# Side-chain preferences at a nanobody interface with VapC

The surface of the bacterial ribonuclease VapC covered by this nanobody was largely helical, with a stretch rich in acidic side chains lying beside a patch of leucines and aromatic rings. All structures and changes in binding described here were computed predictions, and none was checked by measurement.

Target sequence: MVLIDTNIAVSLWVENDWTHAARRLLEKDSDWRTESFALIEFANVMATYVRMGMTSEREALSQLDEVEAFLSPGSTIVSHPQALSMAIAYKVLVYDARFLVAARKLGVKLVTEDAALRRAAPELTQSLNEALAA

Starting nanobody: QVQLVESGGGLVQAGGSLRLSCAASGFTISKSIPYWYRQAPGKEREWVAAIFGLSGLGRYADSVKGRFTISRDNAKNTVYLQMNSLKPEDTAVYYCNVLRRKDNEGREKYWGQGTQVTVSA

Backbone model:
């Protein structure tokens, strides 16, 4: 079971520096989980790419269809009070705290390339390389 | 015209293996989301597996995890379900299903006719 944030998910559909490592992690463990906010963030990334002329609306909608089908079965909804308490305790944004609550609930570390988030919550987070080594 | 044709079903003893095929025509399988479902007599149709994305990621129902493998061959426009360590409770009609985007406003699901898998004790 692998818990990921939005940026790790995006790297599978939009090529970037993390794409290779994310694909290797997917081959190692195909049971990917996330927090329900990830789909909203993915949709926002796609909207930005369309506005920048980097993709078409049709292609963005097709990619969103696939990401929804892939992530929705493993998506966790976390409580708003728990996300708020986590954000205050770790001094992070509530958006990021939702993923930390999911990590605690599932009993696994969040795979994230957000170094600031990993510094804020080292016991709840890991990098792509750390997840691949495990 | 969009069509899905399943094959490879049959009778097998418990512990045996079968490979199901789903040949697609009228669209490109790599631009869609293929699924396998199954339906036992008197039961609701249940999801078994799906294949996603650029690297051909497979996801599975808990009841088949570790025993079944979904794959695809884009050159043959075909999706496969490799079924190992078969149990009598795997007995069902297996259906190929595909989700694809038709246009900016709509998605379509297509179903095959199904192929029977029977696992004897």
């Amino acid at each position: 079971m692998v818990l990921i944030d939005t940026n790790i998910a995006v790297s599978l559909w939009v090529e970037n520096d993390w794409t290779h490592a994310a694909r290797r992690l997917l081959e190692k463990d195909s049971d990917w989980r996330t927090e329900s906010f990830a789909l909203i963030e993915f949709a926002n990334v796609m909207a930005t790419y369309v506005r920048m002329g980097m993709t078409s609306e049709r292609e963005a909608l097709s990619q969103l269809d696939e990401v929804e089908a892939f992530l929705s079965p493993g998506s966790t909804i976390v409580s708003h009070p728990q996300a708020l308490s986590m954000a205050i305790a770790y001094k992070v944004l509530v958006y990021d705290a939702r993923f930390l609550v999911a990590a605690r609930k599932l009993g696994v570390k969040l795979v994230t390339e957000d170094a600031a988030l990993r510094r804020a919550a080292p016991e709840l987070t890991q990098s792509l390389n750390e997840a691949l080594a495990a | 015209q969009v069509q899905l044709v399943e094959s490879g079903g049959g009778l097998v003893q418990a512990g045996g293996s079968l490979r199901l095929s789903c040949a697609a025509s009228g669209f490109t399988i790599s631009k869609s989301i293929p699924y396998w479902y199954r339906q036992a007599p008197g039961k609701e149709r249940e999801w078994v597996a799906a294949i996603f994305g650029l690297s051909g990621l497979g996801r599975y129902a808990d009841s088949v995890k570790g025993r079944f493998t979904i794959s695809r061959d884009n050159a043959k426009n075909t999706v496969y379900l490799q079924m190992n360590s078969l149990k009598p409770e795997d007995t069902a009609v297996y259906y190929c299903n595909v989700l694809r985007r038709k246009d900016n406003e709509g998605r379509e699901k297509y179903w095959g006719q199904g192929t029977q898998v029977t696992v004897s004790a």

Residues were numbered sequentially along each chain, without an antibody scheme. Initially, the binder's CDR1 met target E66, CDR2 covered target L26, E66, A69 and F70, and CDR3 ran along the target helix from E57 to E68. Each candidate carried binder edits made to the reference, the best design so far, and was compared with it.

## 1. Positions 52 and 101

The edits were F to N at position 52 and R to E at position 101. Binder F52 had rested against target E66, A69 and F70, while R101 formed a salt bridge with target D65. The predicted effect was strongly negative. No reliable pose emerged; losing the ring or placing an acid beside D65 could each explain this.

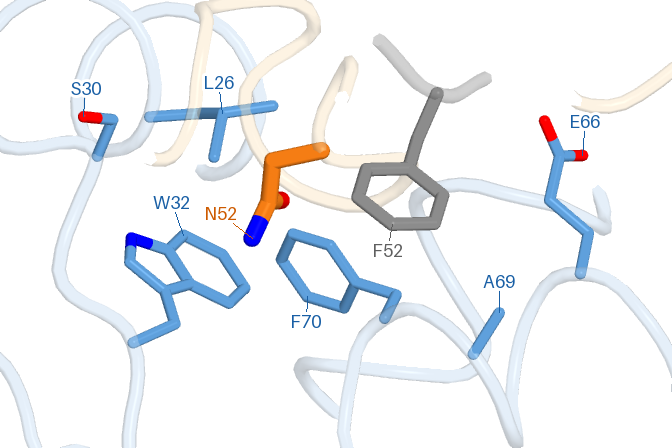
F to N at position 52, overlaid on the earlier pose near target E66, A69 and F70, with the old side chain gray, the new one orange and target residues blue. The close-ups each come from a single predicted structure, whose polar contacts are dashed; the text follows the consensus of the predictions, so the two can differ.

## 2. Positions 57 and 103

This candidate combined L to P at position 57 with D to E at position 103. The leucine had packed against target L26 and F70, and the aspartate grazed target R58. The calculation heavily disfavored the pair and could not place the binder confidently. Proline may have distorted CDR2 at the hydrophobic patch.

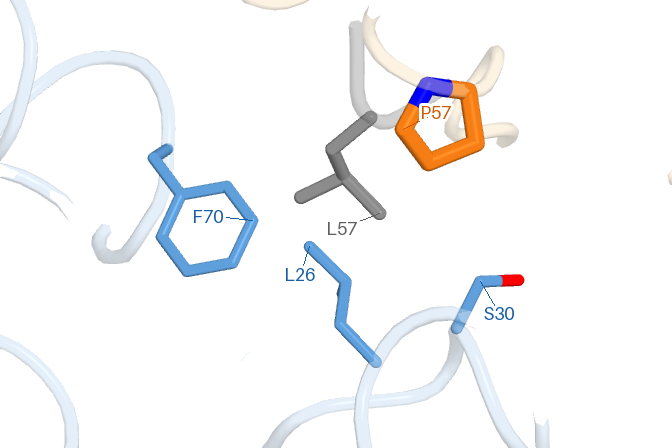
L to P at position 57, beside target L26, S30 and F70.

## 3. Positions 54 and 57

Both edits lay in CDR2: L to V at position 54, which had brushed target L12, W13 and R23, and L to S at position 57, against target L26 and F70. Together they were predicted to be very harmful. The new contacts were uncertain, but a small, polar serine probably covered the nonpolar patch poorly.

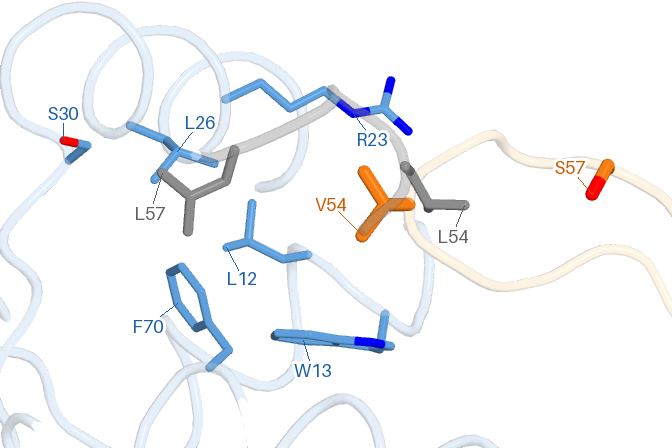
L to V at position 54 and L to S at position 57, near target L12, W13, L26 and F70.

## 4. Positions 52 and 101

F to W at position 52 enlarged the ring lying on target E66, A69 and F70, while R to Q at position 101 neutralized the partner of target D65. The predicted effect was sharply negative, with no dependable pose. Crowding by tryptophan and loss of the salt bridge were both plausible causes.

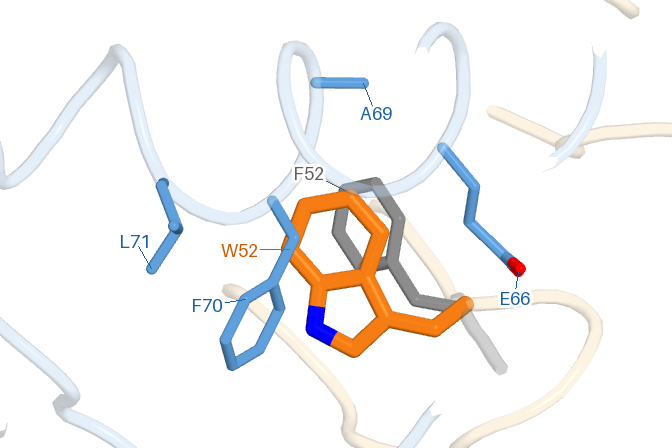
F to W at position 52, overlaid on the earlier pose near target E66, A69 and F70.

## 5. Positions 33 and 107

I to V at position 33 accompanied R to K at position 107. The CDR1 isoleucine had leaned on target E66, and the CDR3 arginine formed salt bridges with target D65 and E68. The candidate was strongly disfavored by the calculation, and its placement was unresolved. Lysine keeps the charge but may span two carboxylates less readily, and valine may have given up packing.

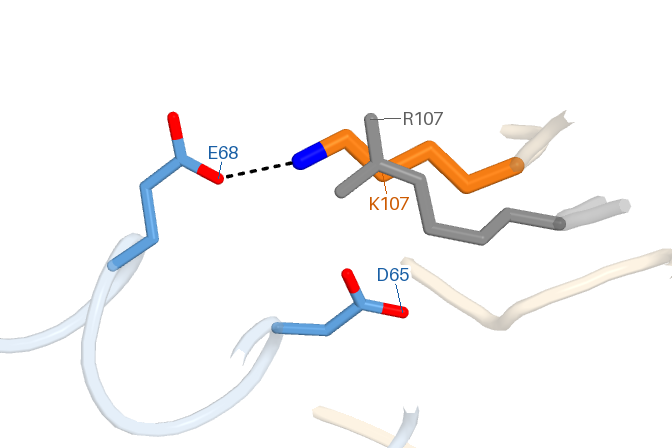
R to K at position 107, beside target D65 and E68.

## 6. Positions 54 and 55

In CDR2, the edits were L to Q at position 54 and S to A at position 55. The leucine had skimmed target L12, W13 and R23, while the serine had no lasting partner. The predicted effect was positive, and this candidate replaced the starting design as the reference.

Binder Q54 made no stable contact, A55 lightly touched target R23, and binder L57 gained packing against target L12. The loop may have settled more closely onto the hydrophobic patch, although neither edit could be credited alone.

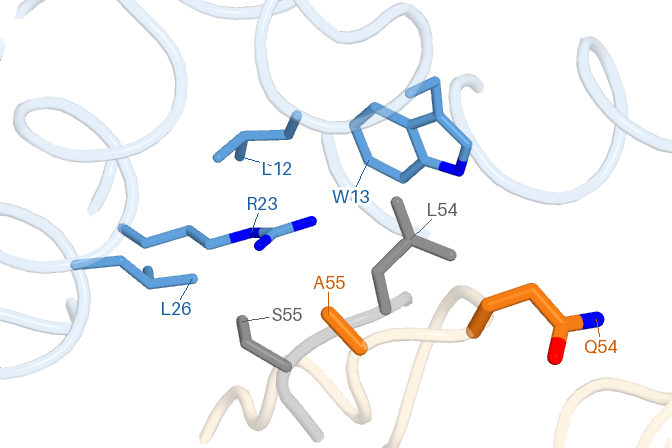
L to Q at position 54 and S to A at position 55, near target L12, W13, R23 and L26.

## 7. Positions 52 and 104

F to L at position 52 replaced the ring against target E66, A69 and F70. N to Q at position 104 lengthened a CDR3 residue that hydrogen-bonded to target R58 and rested on target L61. The combination was predicted to be severely harmful and gave no trustworthy pose. Leucine may have lacked the necessary flat face, or the longer amide may have overshot its partner.

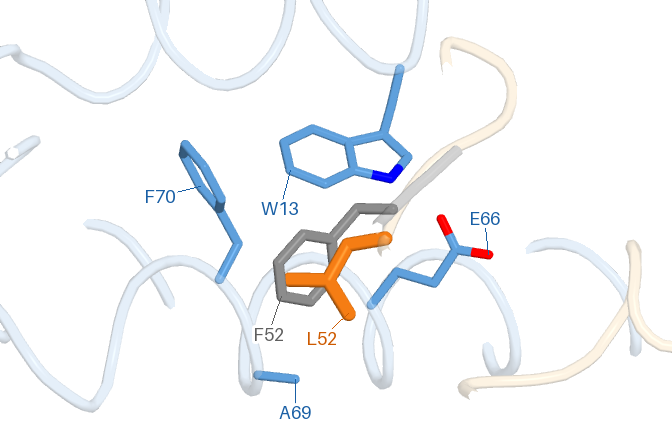
F to L at position 52, among target W13, E66, A69 and F70.

## 8. Positions 33 and 59

This candidate carried I to R at position 33 and R to T at position 59. The isoleucine had lain against target D65 and E66; the CDR2 arginine lay against target F70 and hydrogen-bonded to its backbone. The calculation strongly disfavored the edits, leaving the contacts undefined. Despite the nearby acids, arginine may not have fitted at position 33, and threonine was probably too short to reach F70.

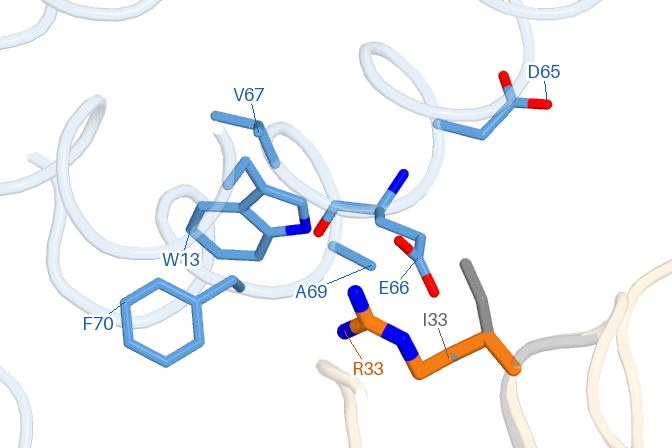
I to R at position 33, overlaid on the earlier pose near target D65, E66 and A69.

## 9. Positions 54 and 57

Q to R at position 54 was paired with L to V at position 57. The glutamine had lacked a consistent partner, and the leucine sat against target L12 and L26. The pair was predicted to be helpful and was carried into the new reference.

Binder R54 formed salt bridges with target E59 and E66, a hydrogen bond to S62 and a backbone hydrogen bond with E66, while lying along S62, Q63 and E66. Binder V57 covered target L26 and F70. Between them, A55 now packed against target L12 and W13 and made a backbone hydrogen bond with target R23. A long cationic side chain plausibly suited the acidic helix, while the compact valine may have let the loop sit closer.

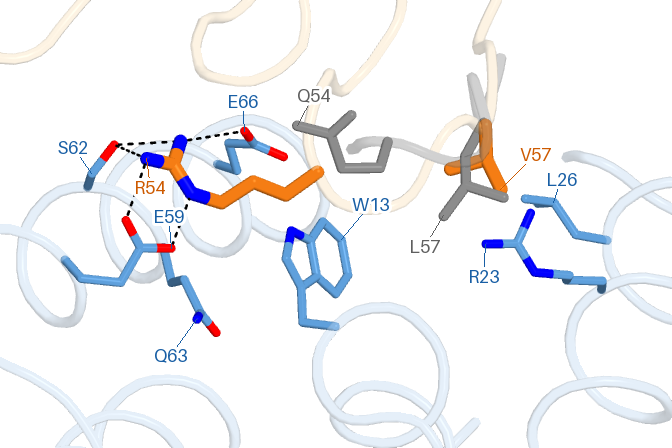
Q to R at position 54 and L to V at position 57, near target L26, E59, S62 and E66.

## 10. Positions 33 and 55

I to L at position 33 reshaped the side chain against target E66, and A to Y at position 55 enlarged the one beside target L12, W13 and R23. A large negative effect was predicted, without a credible pose. Tyrosine probably exceeded the space that alanine occupied, though leucine's different branching may also have mattered.

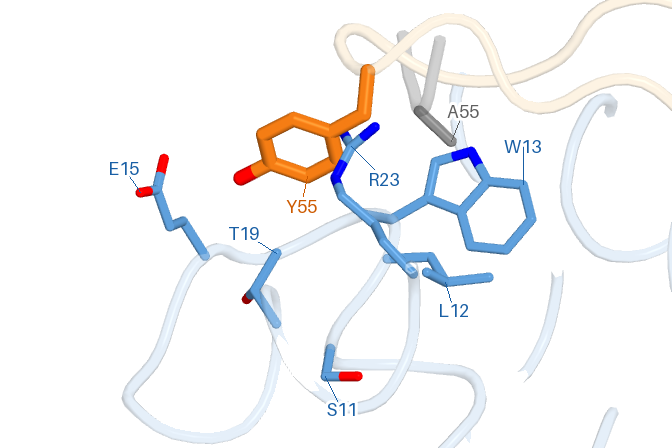
A to Y at position 55, overlaid on the earlier pose near target L12, W13 and R23.

## 11. Positions 102 and 103

K to P at position 102 and D to S at position 103 altered two CDR3 residues in glancing contact with target R58. They were heavily disfavored by the calculation, and the binding mode became uncertain. Such light contacts did not explain the result; proline may have bent the loop and displaced its neighbors.

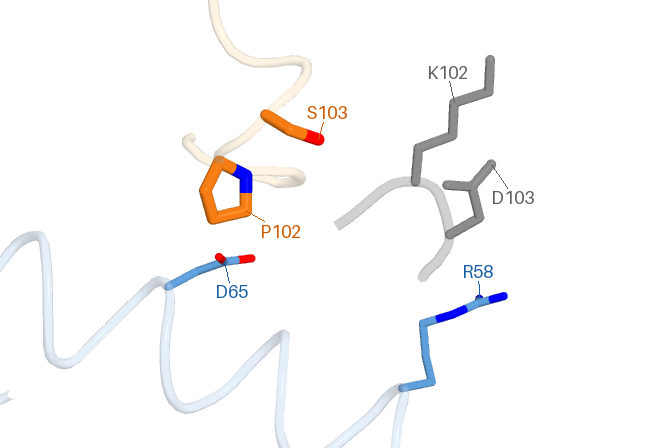
K to P at position 102 and D to S at position 103, overlaid on the earlier pose near target R58 and D65.

## 12. Positions 35 and 103

The edits were Y to W at position 35, in CDR1, and D to G at position 103. The old residues had just reached target A69 and R58, respectively. The predicted effect was strongly negative, and no convincing complex formed. Again the contacts offered little explanation, although added bulk or a looser CDR3 might have contributed.

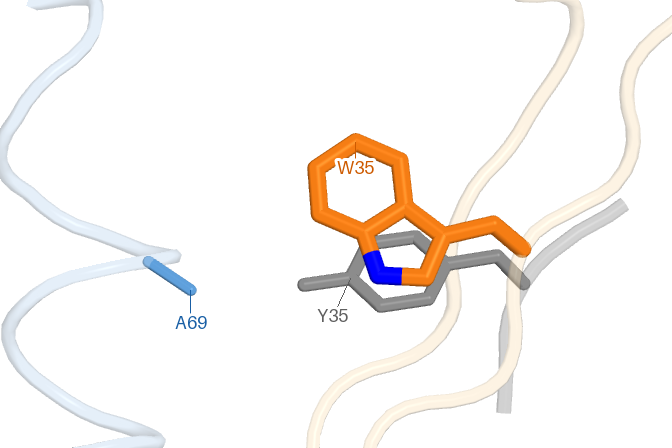
Y to W at position 35, beside target A69.

## 13. Positions 54 and 59

R to N at position 54 removed the arginine engaging target E59, S62, Q63 and E66. R to V at position 59 removed the one hydrogen-bonded to the target backbone at S30, W32 and F70. This was predicted to be very harmful, with no secure placement. Both replacements were shorter and uncharged, and valine's side chain cannot donate hydrogen bonds, so polar contacts were probably lost at both sites.

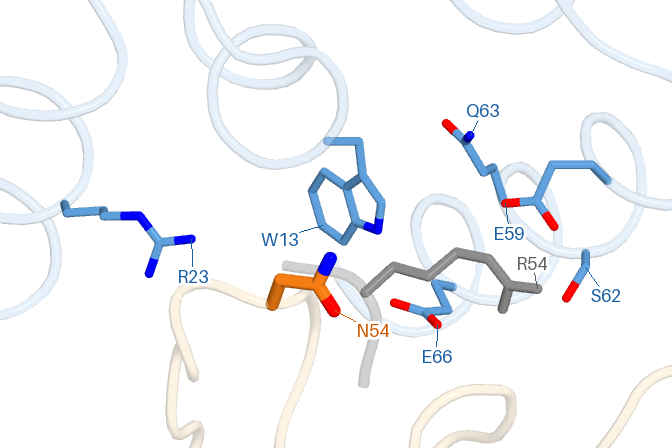
R to N at position 54, overlaid on the earlier pose near target E59, S62, Q63 and E66.

## 14. Positions 33 and 107

I to V at position 33, against target E66, was combined with R to Y at position 107, which had bridged target D65 and E68. The calculation strongly disfavored the candidate and yielded no reliable contacts. Tyrosine cannot replace the salt bridges, but the valine, shared with candidate 5, could also have been responsible.

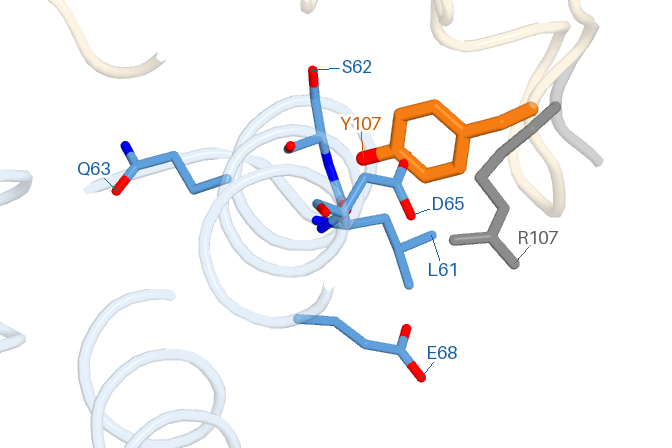
R to Y at position 107, overlaid on the earlier pose near target D65 and E68.

## 15. Positions 53 and 54

G to A at position 53 accompanied R to K at position 54. The glycine had made a backbone hydrogen bond with target E66, and the arginine paired with target E59 and E66. The edits were predicted to be harmless but brought no clear gain, so the reference stayed unchanged.

Binder A53 kept the backbone bond, and binder A55 gained one with E66. The lysine retained the packing and the salt bridge to E59, but lost the bridge to E66 and the hydrogen bond to target S62. Gains and losses may have roughly cancelled.

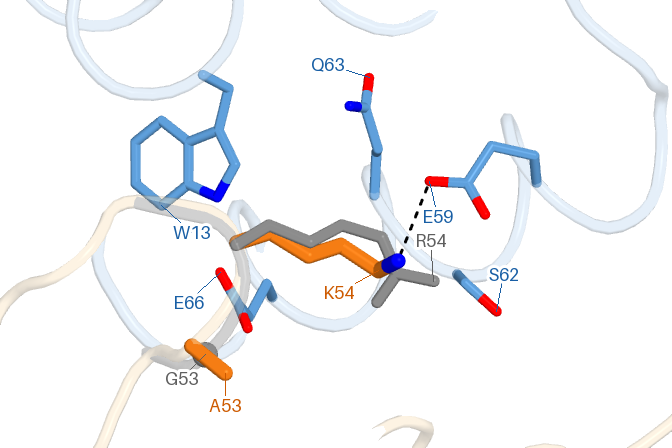
G to A at position 53 and R to K at position 54, near target E59, S62, Q63 and E66.

## 16. Positions 52 and 57

This candidate introduced F to M at position 52, which had contacted target W13, E66, A69 and F70, and V to N at position 57, against target L26 and F70. Its predicted effect was negative by a wide margin, and its pose was doubtful. Flexible methionine may have substituted poorly for a ring, and burying an amide against nonpolar residues is usually costly.

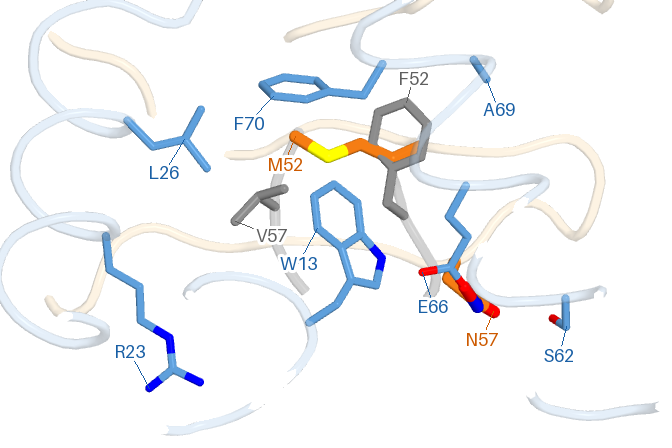
F to M at position 52 and V to N at position 57, near target W13, L26, A69 and F70.

## 17. Positions 29 and 52

I to V at position 29 shortened a CDR1 residue with no persistent target contact. F to Y at position 52 added a hydroxyl to the ring against target W13, E66, A69 and F70. The calculation favored the candidate, which became the reference.

Binder V29 stayed out of contact, and Y52 packed against target W13, A69 and F70, though no longer E66. Binder K31 gained a salt bridge with target E59, while binder R54 lost its packing against target S62. Tyrosine presumably preserved the aromatic fit, and either edit could have shifted CDR1 toward E59.

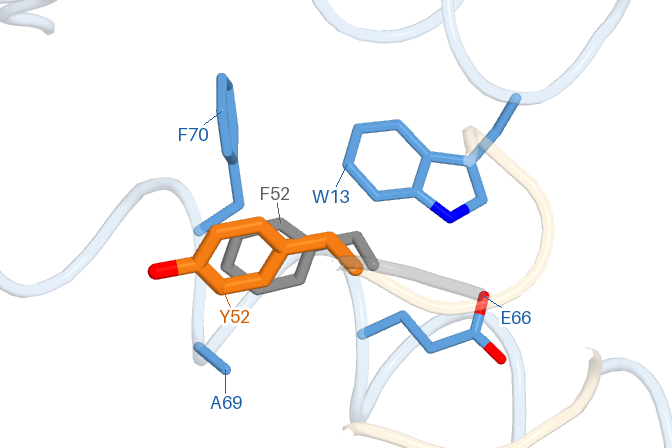
F to Y at position 52, among target W13, E66, A69 and F70.

## 18. Positions 33 and 53

I to F at position 33 and G to L at position 53 added bulk near target E66, which the isoleucine had pressed against and the glycine by then only grazed. The pair was predicted to be highly harmful and was not kept. No clear pose resulted, perhaps because the larger side chains held the binder away from the helix.

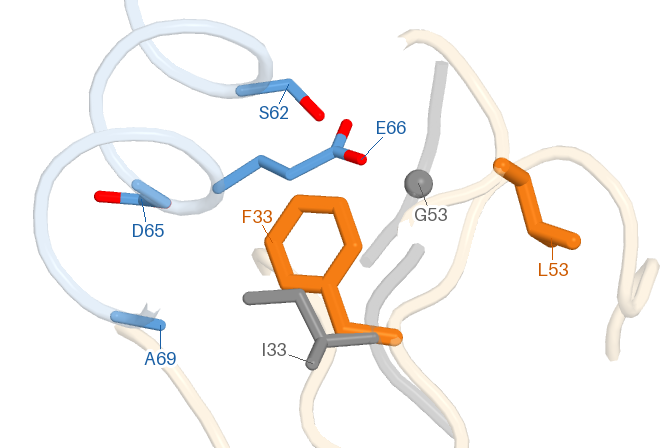
I to F at position 33 and G to L at position 53, near target S62, D65, E66 and A69.

## What the predictions favored

Candidate 17 was the best design overall, with a large predicted advantage over the start. It carried I to V at position 29, F to Y at position 52, L to R at position 54, S to A at position 55 and L to V at position 57. Its interface was modelled with moderate confidence.

Final nanobody: QVQLVESGGGLVQAGGSLRLSCAASGFTVSKSIPYWYRQAPGKEREWVAAIYGRAGVGRYADSVKGRFTISRDNAKNTVYLQMNSLKPEDTAVYYCNVLRRKDNEGREKYWGQGTQVTVSA

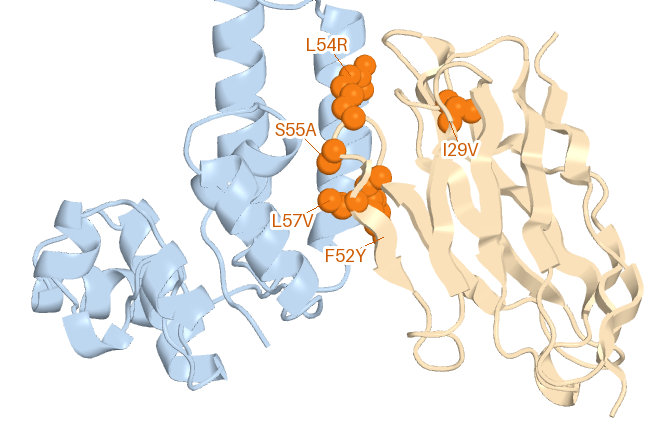
The final complex, with the target pale blue, the binder pale orange and side chains differing from the start as orange spheres.

On the hydrophobic patch formed by target L12, W13, L26, A69 and F70, the predictions favored a single aromatic ring at binder position 52, a small alanine at 55 and an aliphatic residue such as valine at 57. Binder R59 held the patch's edge through the backbone of target F70.

Along the acidic helix, they favored long cationic side chains: arginine or lysine at binder position 54 near target E59 and E66, binder K31 toward E59, and binder R101 and R107 toward target D65, with R107 also reaching E68. The best design also retained binder I33 against target E66 and binder N104 beside target E57, R58 and L61.

Because edits came in pairs, individual liabilities remained inferences. The predictions nevertheless argued against replacing binder I33 or the arginines at 59, 101 and 107, and against tryptophan or non-aromatic residues at 52. They likewise disfavored bulky side chains at 53 or 55, tryptophan at 35, polar residues at 57, proline at 57 or 102, and replacement of binder D103.